The target is the C-terminal domain-containing bacterial protein YjdM: MSDIVVKDSNGTVLVDGDSVTTVKDLKVKGTSETLKRGTLVKNIRLTGRAGEIECNTKKVKGLVLRTEFLKKA

The starting binder is an antibody Fv: VH: EVQLVQSGAEVKKPGESLKISCKGSGYKSTNFIIGWVRQMPGKGLEWMGMIHIGVGDTRYSPSFQGQVTISADKSITTAYLQWSSLKASDTAMYYCARFRIFKAGRFMDPWGQGTLVTVSS VL: DIVMTQTPLSSPVTLGQPASISCRSSQSLLPVFGNTYLSWLQQRPGQPPRLLIYKVSNRASGVPDRFSGSGAGTDFTLKISRVEAEDVGVYYCMQVSDLPFTFGGGTKVEIK

Backbone model:
């Protein structure tokens, strides 16, 4: 019915353009890349699905991360 | 059905301030994102920025950062676009549009009717 | 910033004939796992923009099926299968993948 509200691991609302940090090491499926704990990810975008955000890294465009592993910076 | 109703046309002189508005009707929500778009006479569309009305966070295009202020009053579901000192080059049509993030989609819909701002000596 | 380049600038079309509008992005909009957030807007003379297509190929509510969108990566197309008089106006592509959101320069469709 209505637009989705997306929250980080602490329940803080996330919006487009936010920066987040990882709260643990996150392996990127289909690549050898690992986002180490505490990695800053800038300029996130919301997808319309709860519990996830999209972002870009140097190597991966459109990386999807679960918000349970993220903290708003 | 959500509609966006903008404030009326403005005729101003350089140096004057201005605040125009975009009111959402038929909808009451804190999860409401309004973007502002400029269309200079005879030109295309330029995204200026947006505001999440419930959270209060703003995002500006780098071209407009420091040039305008985007704000909101969530109690009346209204977004504002504001100039502290207008220039002749600010003459344009200004649209608001709702940025929706819905069912794995992202898009600008609906659009307001536009506010014509004319700045001349 | 992602630059969106539209061609042609102007597209005069005989009524009932097809029109095709191209949009090219300066960076790929194709993510590894996510979606491509490319929209098409119509602006009829004297009117505000109107959403036609979102997410490359999805028609917005109330948009006739003669409008279709396609493409991937950096290359996107809007097609009108049979142009009608009401289709006169300027068409814009817009990416809403990365901030700042950006528009193409527009393509004017006119009846000839």
């Amino acid at each position: 019915m209505s637009d989705i509200v997306v929250k980080d691991s602490n329940g803080t609302v996330l919006v487009d353009g936010d920066s987040v940090t990882t709260v643990k090491d996150l392996k990127v499926k289909g690549t050898s890349e690992t986002l180490k704990r505490g990695t800053l990810v800038k300029n996130i975008r919301l997808t319309g699905r709860a519990g996830e955000i999209e972002c870009n890294t140097k190597k991966v465009k459109g990386l999807v991360l679960r918000t349970e592993f993220l903290k708003k910076a | 059905e959500v509609q966006l109703v903008q404030s009326g046309a403005e005729v101003k002189k350089p140096g004057e301030s201005l605040k125009i508005s975009c009111k959402g009707s038929g909808y009451k929500s804190t999860n409401f994102i309004i973007g502002w778009v400029r269309q200079m006479p005879g030109k295309g569309l330029e995204w200026m920025g947006m505001i999440h009305i419930g959270v209060g966070d703003t995002r500006y295009s780098p071209s407009f950062q420091g040039q305008v202020t985007i704000s909101a009053d969530k109690s009346i579901t209204t977004a504002y676009l504001q100039w502290s000192s207008l220039k002749a080059s600010d003459t344009a049509m200004y649209y608001c549009a709702r940025f929706r993030i819905f069912k794995a989609g992202r898009f600008m819909d609906p659009w307001g009717q536009g506010t014509l701002v004319t700045v001349s000596s | 910033d992602i630059v969106m380049t539209q061609t042609p600038l102007s597209s005069p079309v005989t009524l009932g004939q097809p029109a095709s509008i191209s949009c090219r992005s300066s960076q790929s909009l194709l993510p590894v796992f996510g979606n491509t957030y490319l929209s098409w807007l119509q602006q009829r003379p004297g009117q505000p923009p109107r959403l036609l297509i979102y997410k490359v190929s999805n028609r917005a509510s109330g948009v006739p099926d003669r409008f279709s969108g396609s493409g991937a990566g950096t290359d996107f197309t809007l097609k009108i299968s049979r142009v009608e008089a009401e289709d006169v106006g300027v068409y814009y592509c817009m990416q809403v993948s990365d901030l700042p959101f950006t528009f193409g320069g527009g393509t004017k469709v006119e009846i000839k």

Numbering runs sequentially along each chain, not by an antibody scheme. The site is mostly loops and rich in charge. The heavy chain covers the target's N-terminus around Asp3, the stretch from Val13 to Asp18, and Leu46, while the light chain sits by the target's Arg45, Glu54 and Gly62. Nothing here has been assayed: every structure and outcome is a computed prediction.

Introducing heavy-chain N31I+A104T and light-chain N35Y+L99N lowers predicted affinity. In the parent, heavy-chain Asn31 hydrogen-bonds to the target backbone at Asp3 and Ile4, and the backbone of light-chain Asn35 bonds to target Glu54. The other two positions only graze the target. The mutant cannot be placed reliably, so the cause stays open.

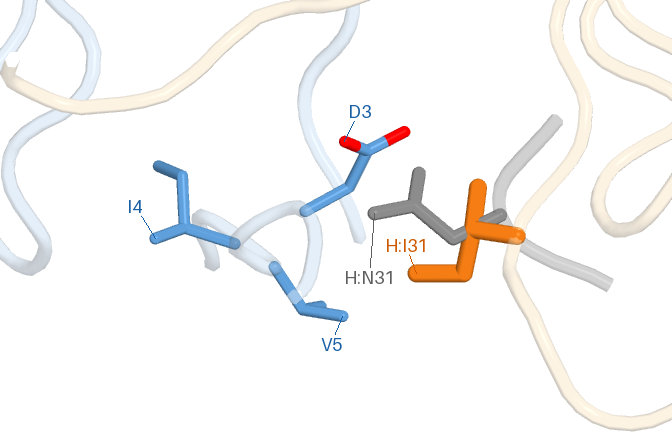
Heavy-chain N31I beside target Asp3, Ile4 and Val5, with the old side chain gray, the new one orange and the target blue. In every panel, a dashed line is a polar contact in that particular model; the description keeps to bonds found in a majority of the models.

The modelled interaction with the light-chain P31W mutant is essentially unaffected. The proline rests on target Gly62, whereas the tryptophan lies against target Arg45 and Glu54. Neighboring light-chain Val32 loses a backbone hydrogen bond, which may offset the new packing.

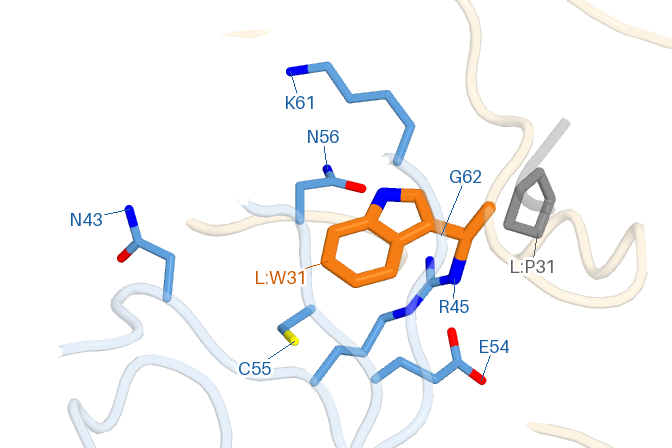
Light-chain P31W with target Arg45, Glu54 and Gly62.

Light-chain S28D is likely neutral for binding. Both side chains merely brush target Lys61, apparently too loosely for the opposite charge to matter.

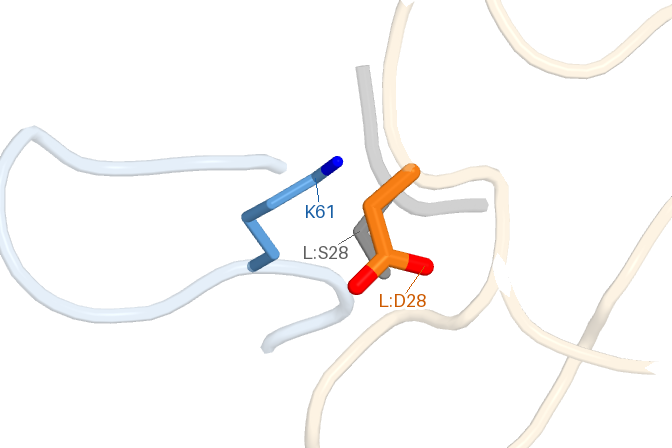
Light-chain S28D beside target Lys61.

Grafting heavy-chain F102Y onto the parent sequence leaves its predicted grip unchanged. The tyrosine keeps the packing against target Met1 and also reaches Asp3, without evident benefit.

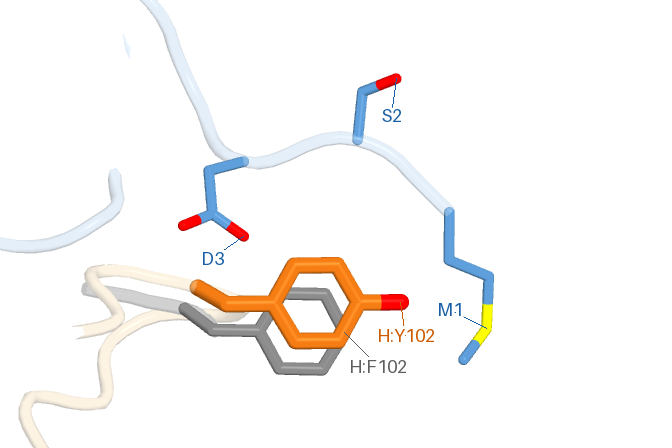
Heavy-chain F102Y with target Met1, Ser2 and Asp3.

With heavy-chain F102T, the computed association improves greatly, and this mutant becomes the parent sequence. Threonine touches target Met1 and Asp3, but so does tyrosine, so that alone is no explanation. The smaller side chain may let the loop settle closer to the target's N-terminus. In keeping with this, heavy-chain Arg100 now packs against target Asp3 as well as pairing with its charge.

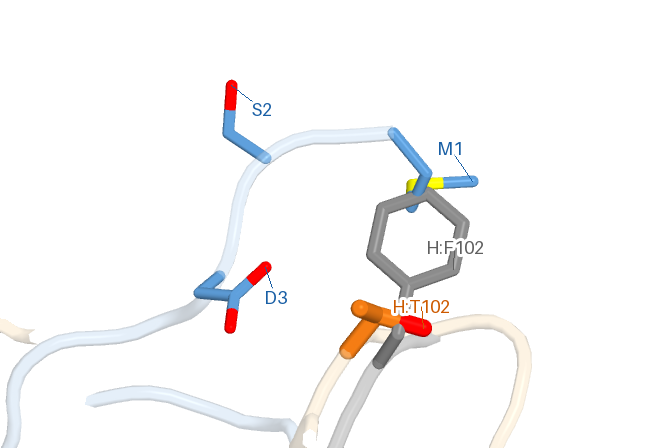
Heavy-chain F102T with target Met1, Ser2 and Asp3.

The prediction for light-chain P31R is an improvement, and it is carried forward. In the current parent the proline hardly reaches the target, while arginine lies against target Glu54, a plausible match for its positive charge. Light-chain Val32 also gains packing against target Glu54, Gly62 and Val64.

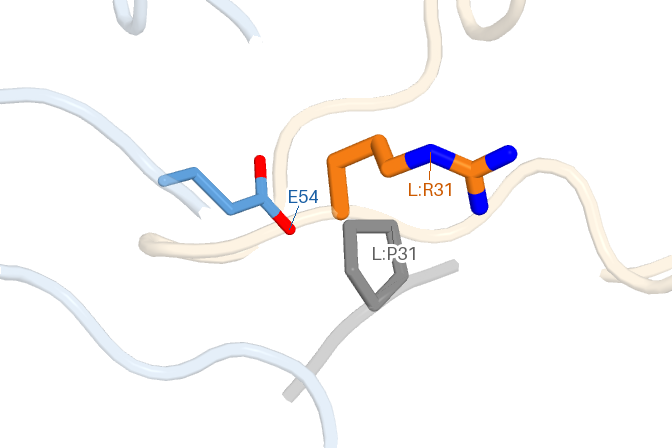
Light-chain P31R beside target Glu54, with the old binder laid onto the new pose.

Introducing heavy-chain I101V leaves predicted affinity about the same. Both residues pack against target Leu46 and share a backbone hydrogen bond with target Ile4, so isoleucine's extra carbon seems dispensable.

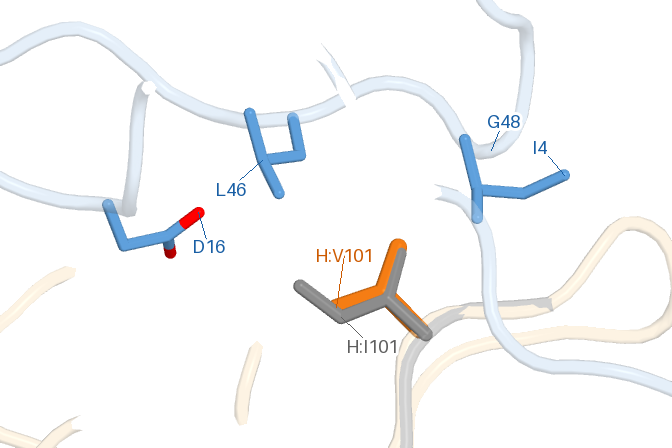
Heavy-chain I101V with target Ile4 and Leu46.

The modelled interaction with the heavy-chain D57H+R100H+I101W+F107L mutant suffers badly. The histidines at 57 and 100 replace salt bridges to target Lys72 and Asp3 with hydrogen bonds. The tryptophan adds packing against target Asp16, while the leucine loses touch with target Met1. Weaker charge pairing at target Asp3 is a reasonable suspect, though no mutation is isolated.

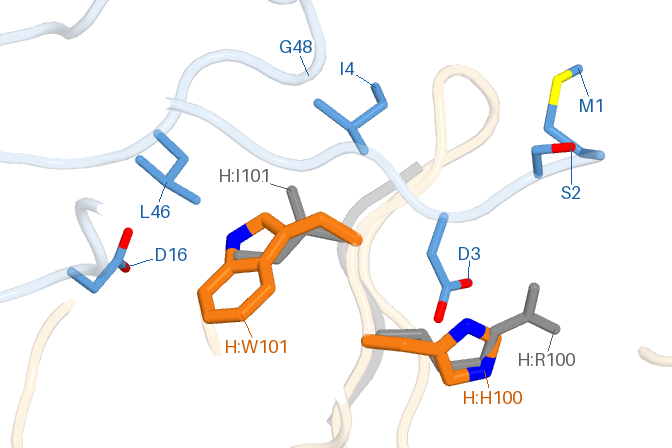
Heavy-chain I101W and R100H with target Asp3, Ile4, Asp16 and Leu46.

Relative to the parent sequence, heavy-chain R106K is likely neutral. Lysine preserves both the salt bridge to target Asp16 and the hydrogen bond to the backbone of target Leu46, suggesting that either long, positive side chain will serve.

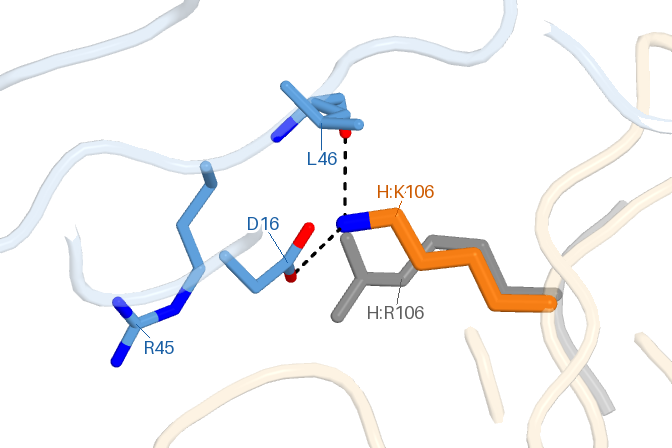
Heavy-chain R106K with target Asp16, Arg45 and Leu46.

Adding heavy-chain R98G and light-chain R31L+V32Y+S97F loosens the predicted grip sharply. Glycine removes a salt bridge to target Asp3. The leucine and tyrosine leave target Glu54 for the area around Lys61, and the phenylalanine packs against target Arg45, where serine's backbone makes a hydrogen bond in the parent. The whole binder shifts, so the damage is hard to apportion.

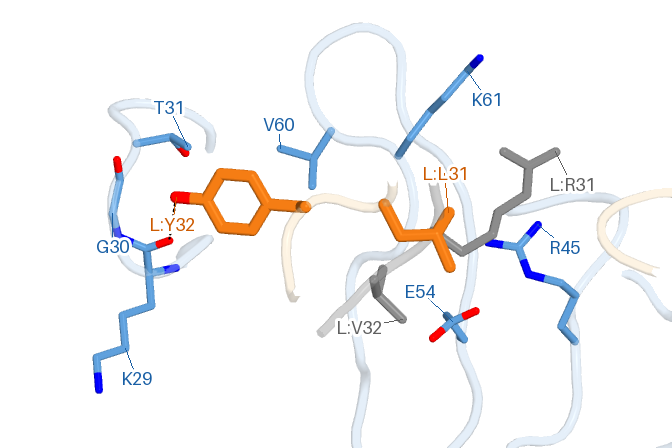
Light-chain V32Y and R31L near target Gly30, Glu54 and Lys61, with the old binder laid onto the new pose.

With heavy-chain F107Y, the computed association seems to hold. Phenylalanine touches target Met1 and tyrosine makes no lasting contact, so that packing probably contributes little.

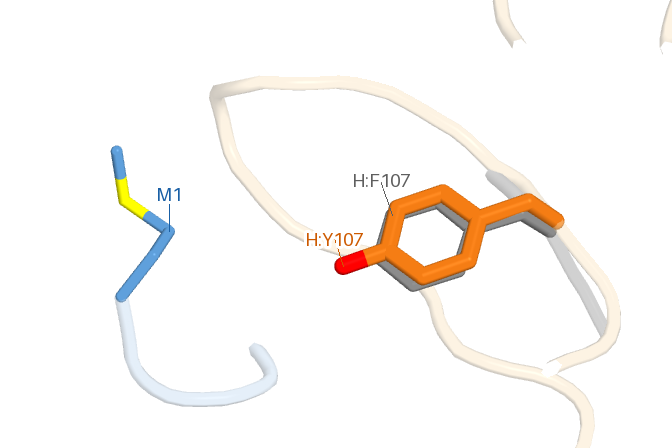
Heavy-chain F107Y near target Met1.

Heavy-chain R98Y+A104T+R106Y with light-chain N35H is a large predicted setback. The tyrosines still hydrogen-bond to target Asp3 and Asp16, but cannot form the arginines' salt bridges. The threonine draws away from target Met1, and the histidine loses a marginal contact with target Thr47. The lost charges offer the likeliest explanation, although all four mutations could contribute.

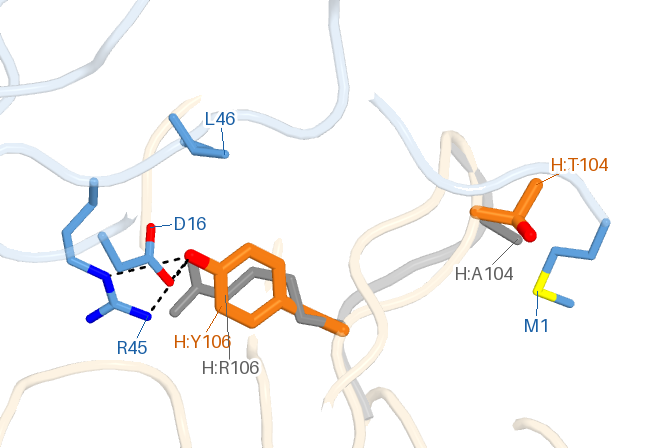
Heavy-chain R106Y and A104T with target Met1, Asp16, Arg45 and Leu46.

Introducing heavy-chain D57A+I101V and light-chain F33Y+F101Y raises predicted affinity, and all four mutations enter the parent sequence. Each new hydroxyl finds a carboxylate. Light-chain Tyr33 hydrogen-bonds to target Glu52 while keeping its ring against Arg49, and light-chain Tyr101 bonds to target Asp16, which phenylalanine only skims. The alanine gives up a salt bridge to target Lys72 but also removes a negative charge near target Asp18. Since I101V alone is neutral, the gain probably lies among the other three.

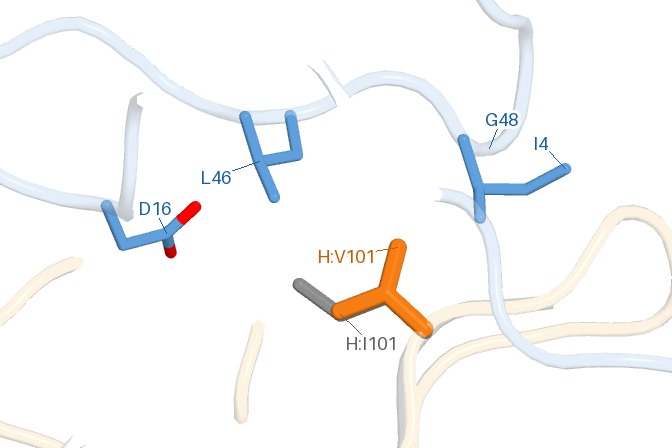
Heavy-chain I101V with target Ile4, Asp16, Leu46 and Gly48.

For heavy-chain R100K+T102V+K103V with light-chain Y33E, the modelled interaction suffers severely. The lysine keeps arginine's charge but loses its salt bridge to target Asp3, and all three heavy-chain positions let go of target Met1. The glutamate abandons tyrosine's contacts with target Arg49 and Glu52 and sits near target Glu54, where repulsion is likely. Either patch could account for the loss.

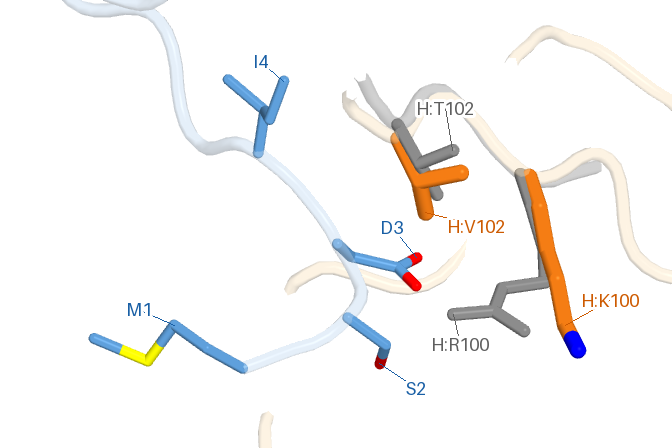
Heavy-chain T102V and R100K with target Met1 through Ile4.

Heavy-chain K103E is expected to be neutral for binding. Lysine's packing against target Met1 gives way to glancing contacts with target Ile4 and Gly48. Tolerating a charge reversal suggests that this position is peripheral.

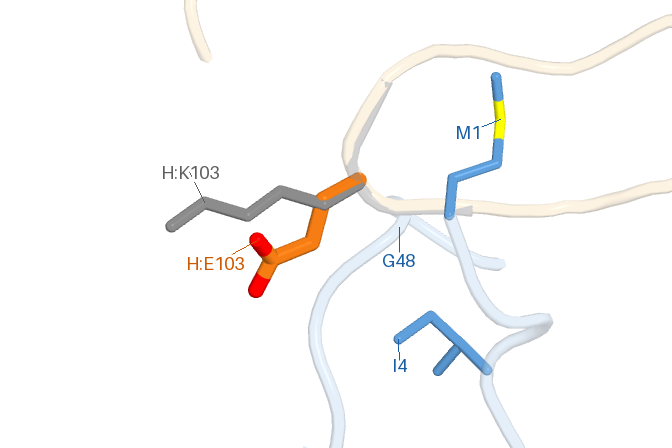
Heavy-chain K103E with target Met1, Ile4 and Gly48.

Grafting heavy-chain R106F and light-chain V32A+D98T+Y101I onto the parent sequence weakens its predicted grip. The phenylalanine lies along target Leu46 to Gly48, but target Asp16 loses both the arginine's salt bridge and the tyrosine's hydrogen bond. The threonine drops a salt bridge to target Arg45, and the alanine trades valine's packing for a backbone hydrogen bond to target Glu54. Together, the new contacts apparently fail to repay those lost.

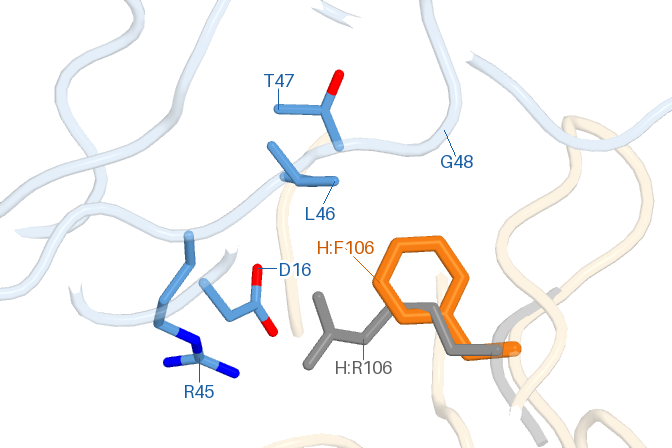
Heavy-chain R106F with target Asp16 and Arg45 through Gly48.

The best design of the series carries heavy-chain D57A+I101V+F102T and light-chain P31R+F33Y+F101Y. Its interface is confidently modelled, and it is predicted to bind far better than the start.

Its sequence is: VH: EVQLVQSGAEVKKPGESLKISCKGSGYKSTNFIIGWVRQMPGKGLEWMGMIHIGVGATRYSPSFQGQVTISADKSITTAYLQWSSLKASDTAMYYCARFRVTKAGRFMDPWGQGTLVTVSS VL: DIVMTQTPLSSPVTLGQPASISCRSSQSLLRVYGNTYLSWLQQRPGQPPRLLIYKVSNRASGVPDRFSGSGAGTDFTLKISRVEAEDVGVYYCMQVSDLPYTFGGGTKVEIK

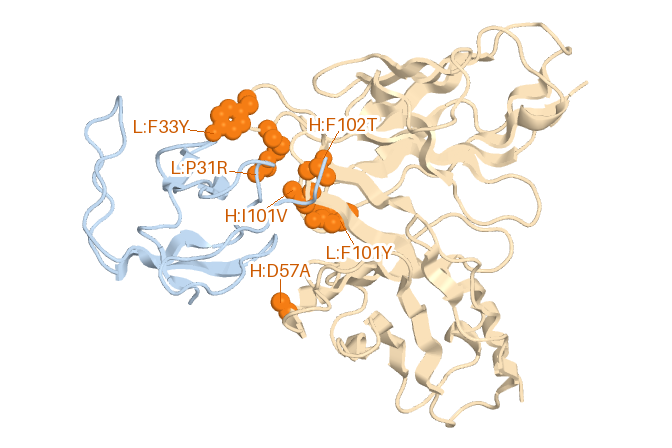
The whole final complex, with the target pale blue, the binder pale orange and side chains that differ from the start as orange spheres.

The predictions favor a binder that answers this target's acidic residues with positive charge. Heavy-chain Arg98 and Arg100 pair with target Asp3, heavy-chain Arg59 with target Asp18, and arginine or lysine at heavy-chain 106 with target Asp16. In the final model, light-chain Arg31 forms a salt bridge with target Glu54, and light-chain Asp98 supplies the opposite charge for target Arg45.

Around those pairs, the clearest preference is for compact threonine over an aromatic ring at heavy-chain 102. Valine or isoleucine at heavy-chain 101 suits target Leu46, and light-chain Val32 fits by target Val64. Tyrosines at light-chain 33 and 101 offer hydrogen bonds to target Glu52 and Asp16, though their benefit appears only in a combined mutant.

The things to avoid are likewise inferred from combined mutants: replacing the arginines at target Asp3, swapping the positive charge facing target Asp16 for an aromatic ring, and placing an acidic side chain beside target Glu54.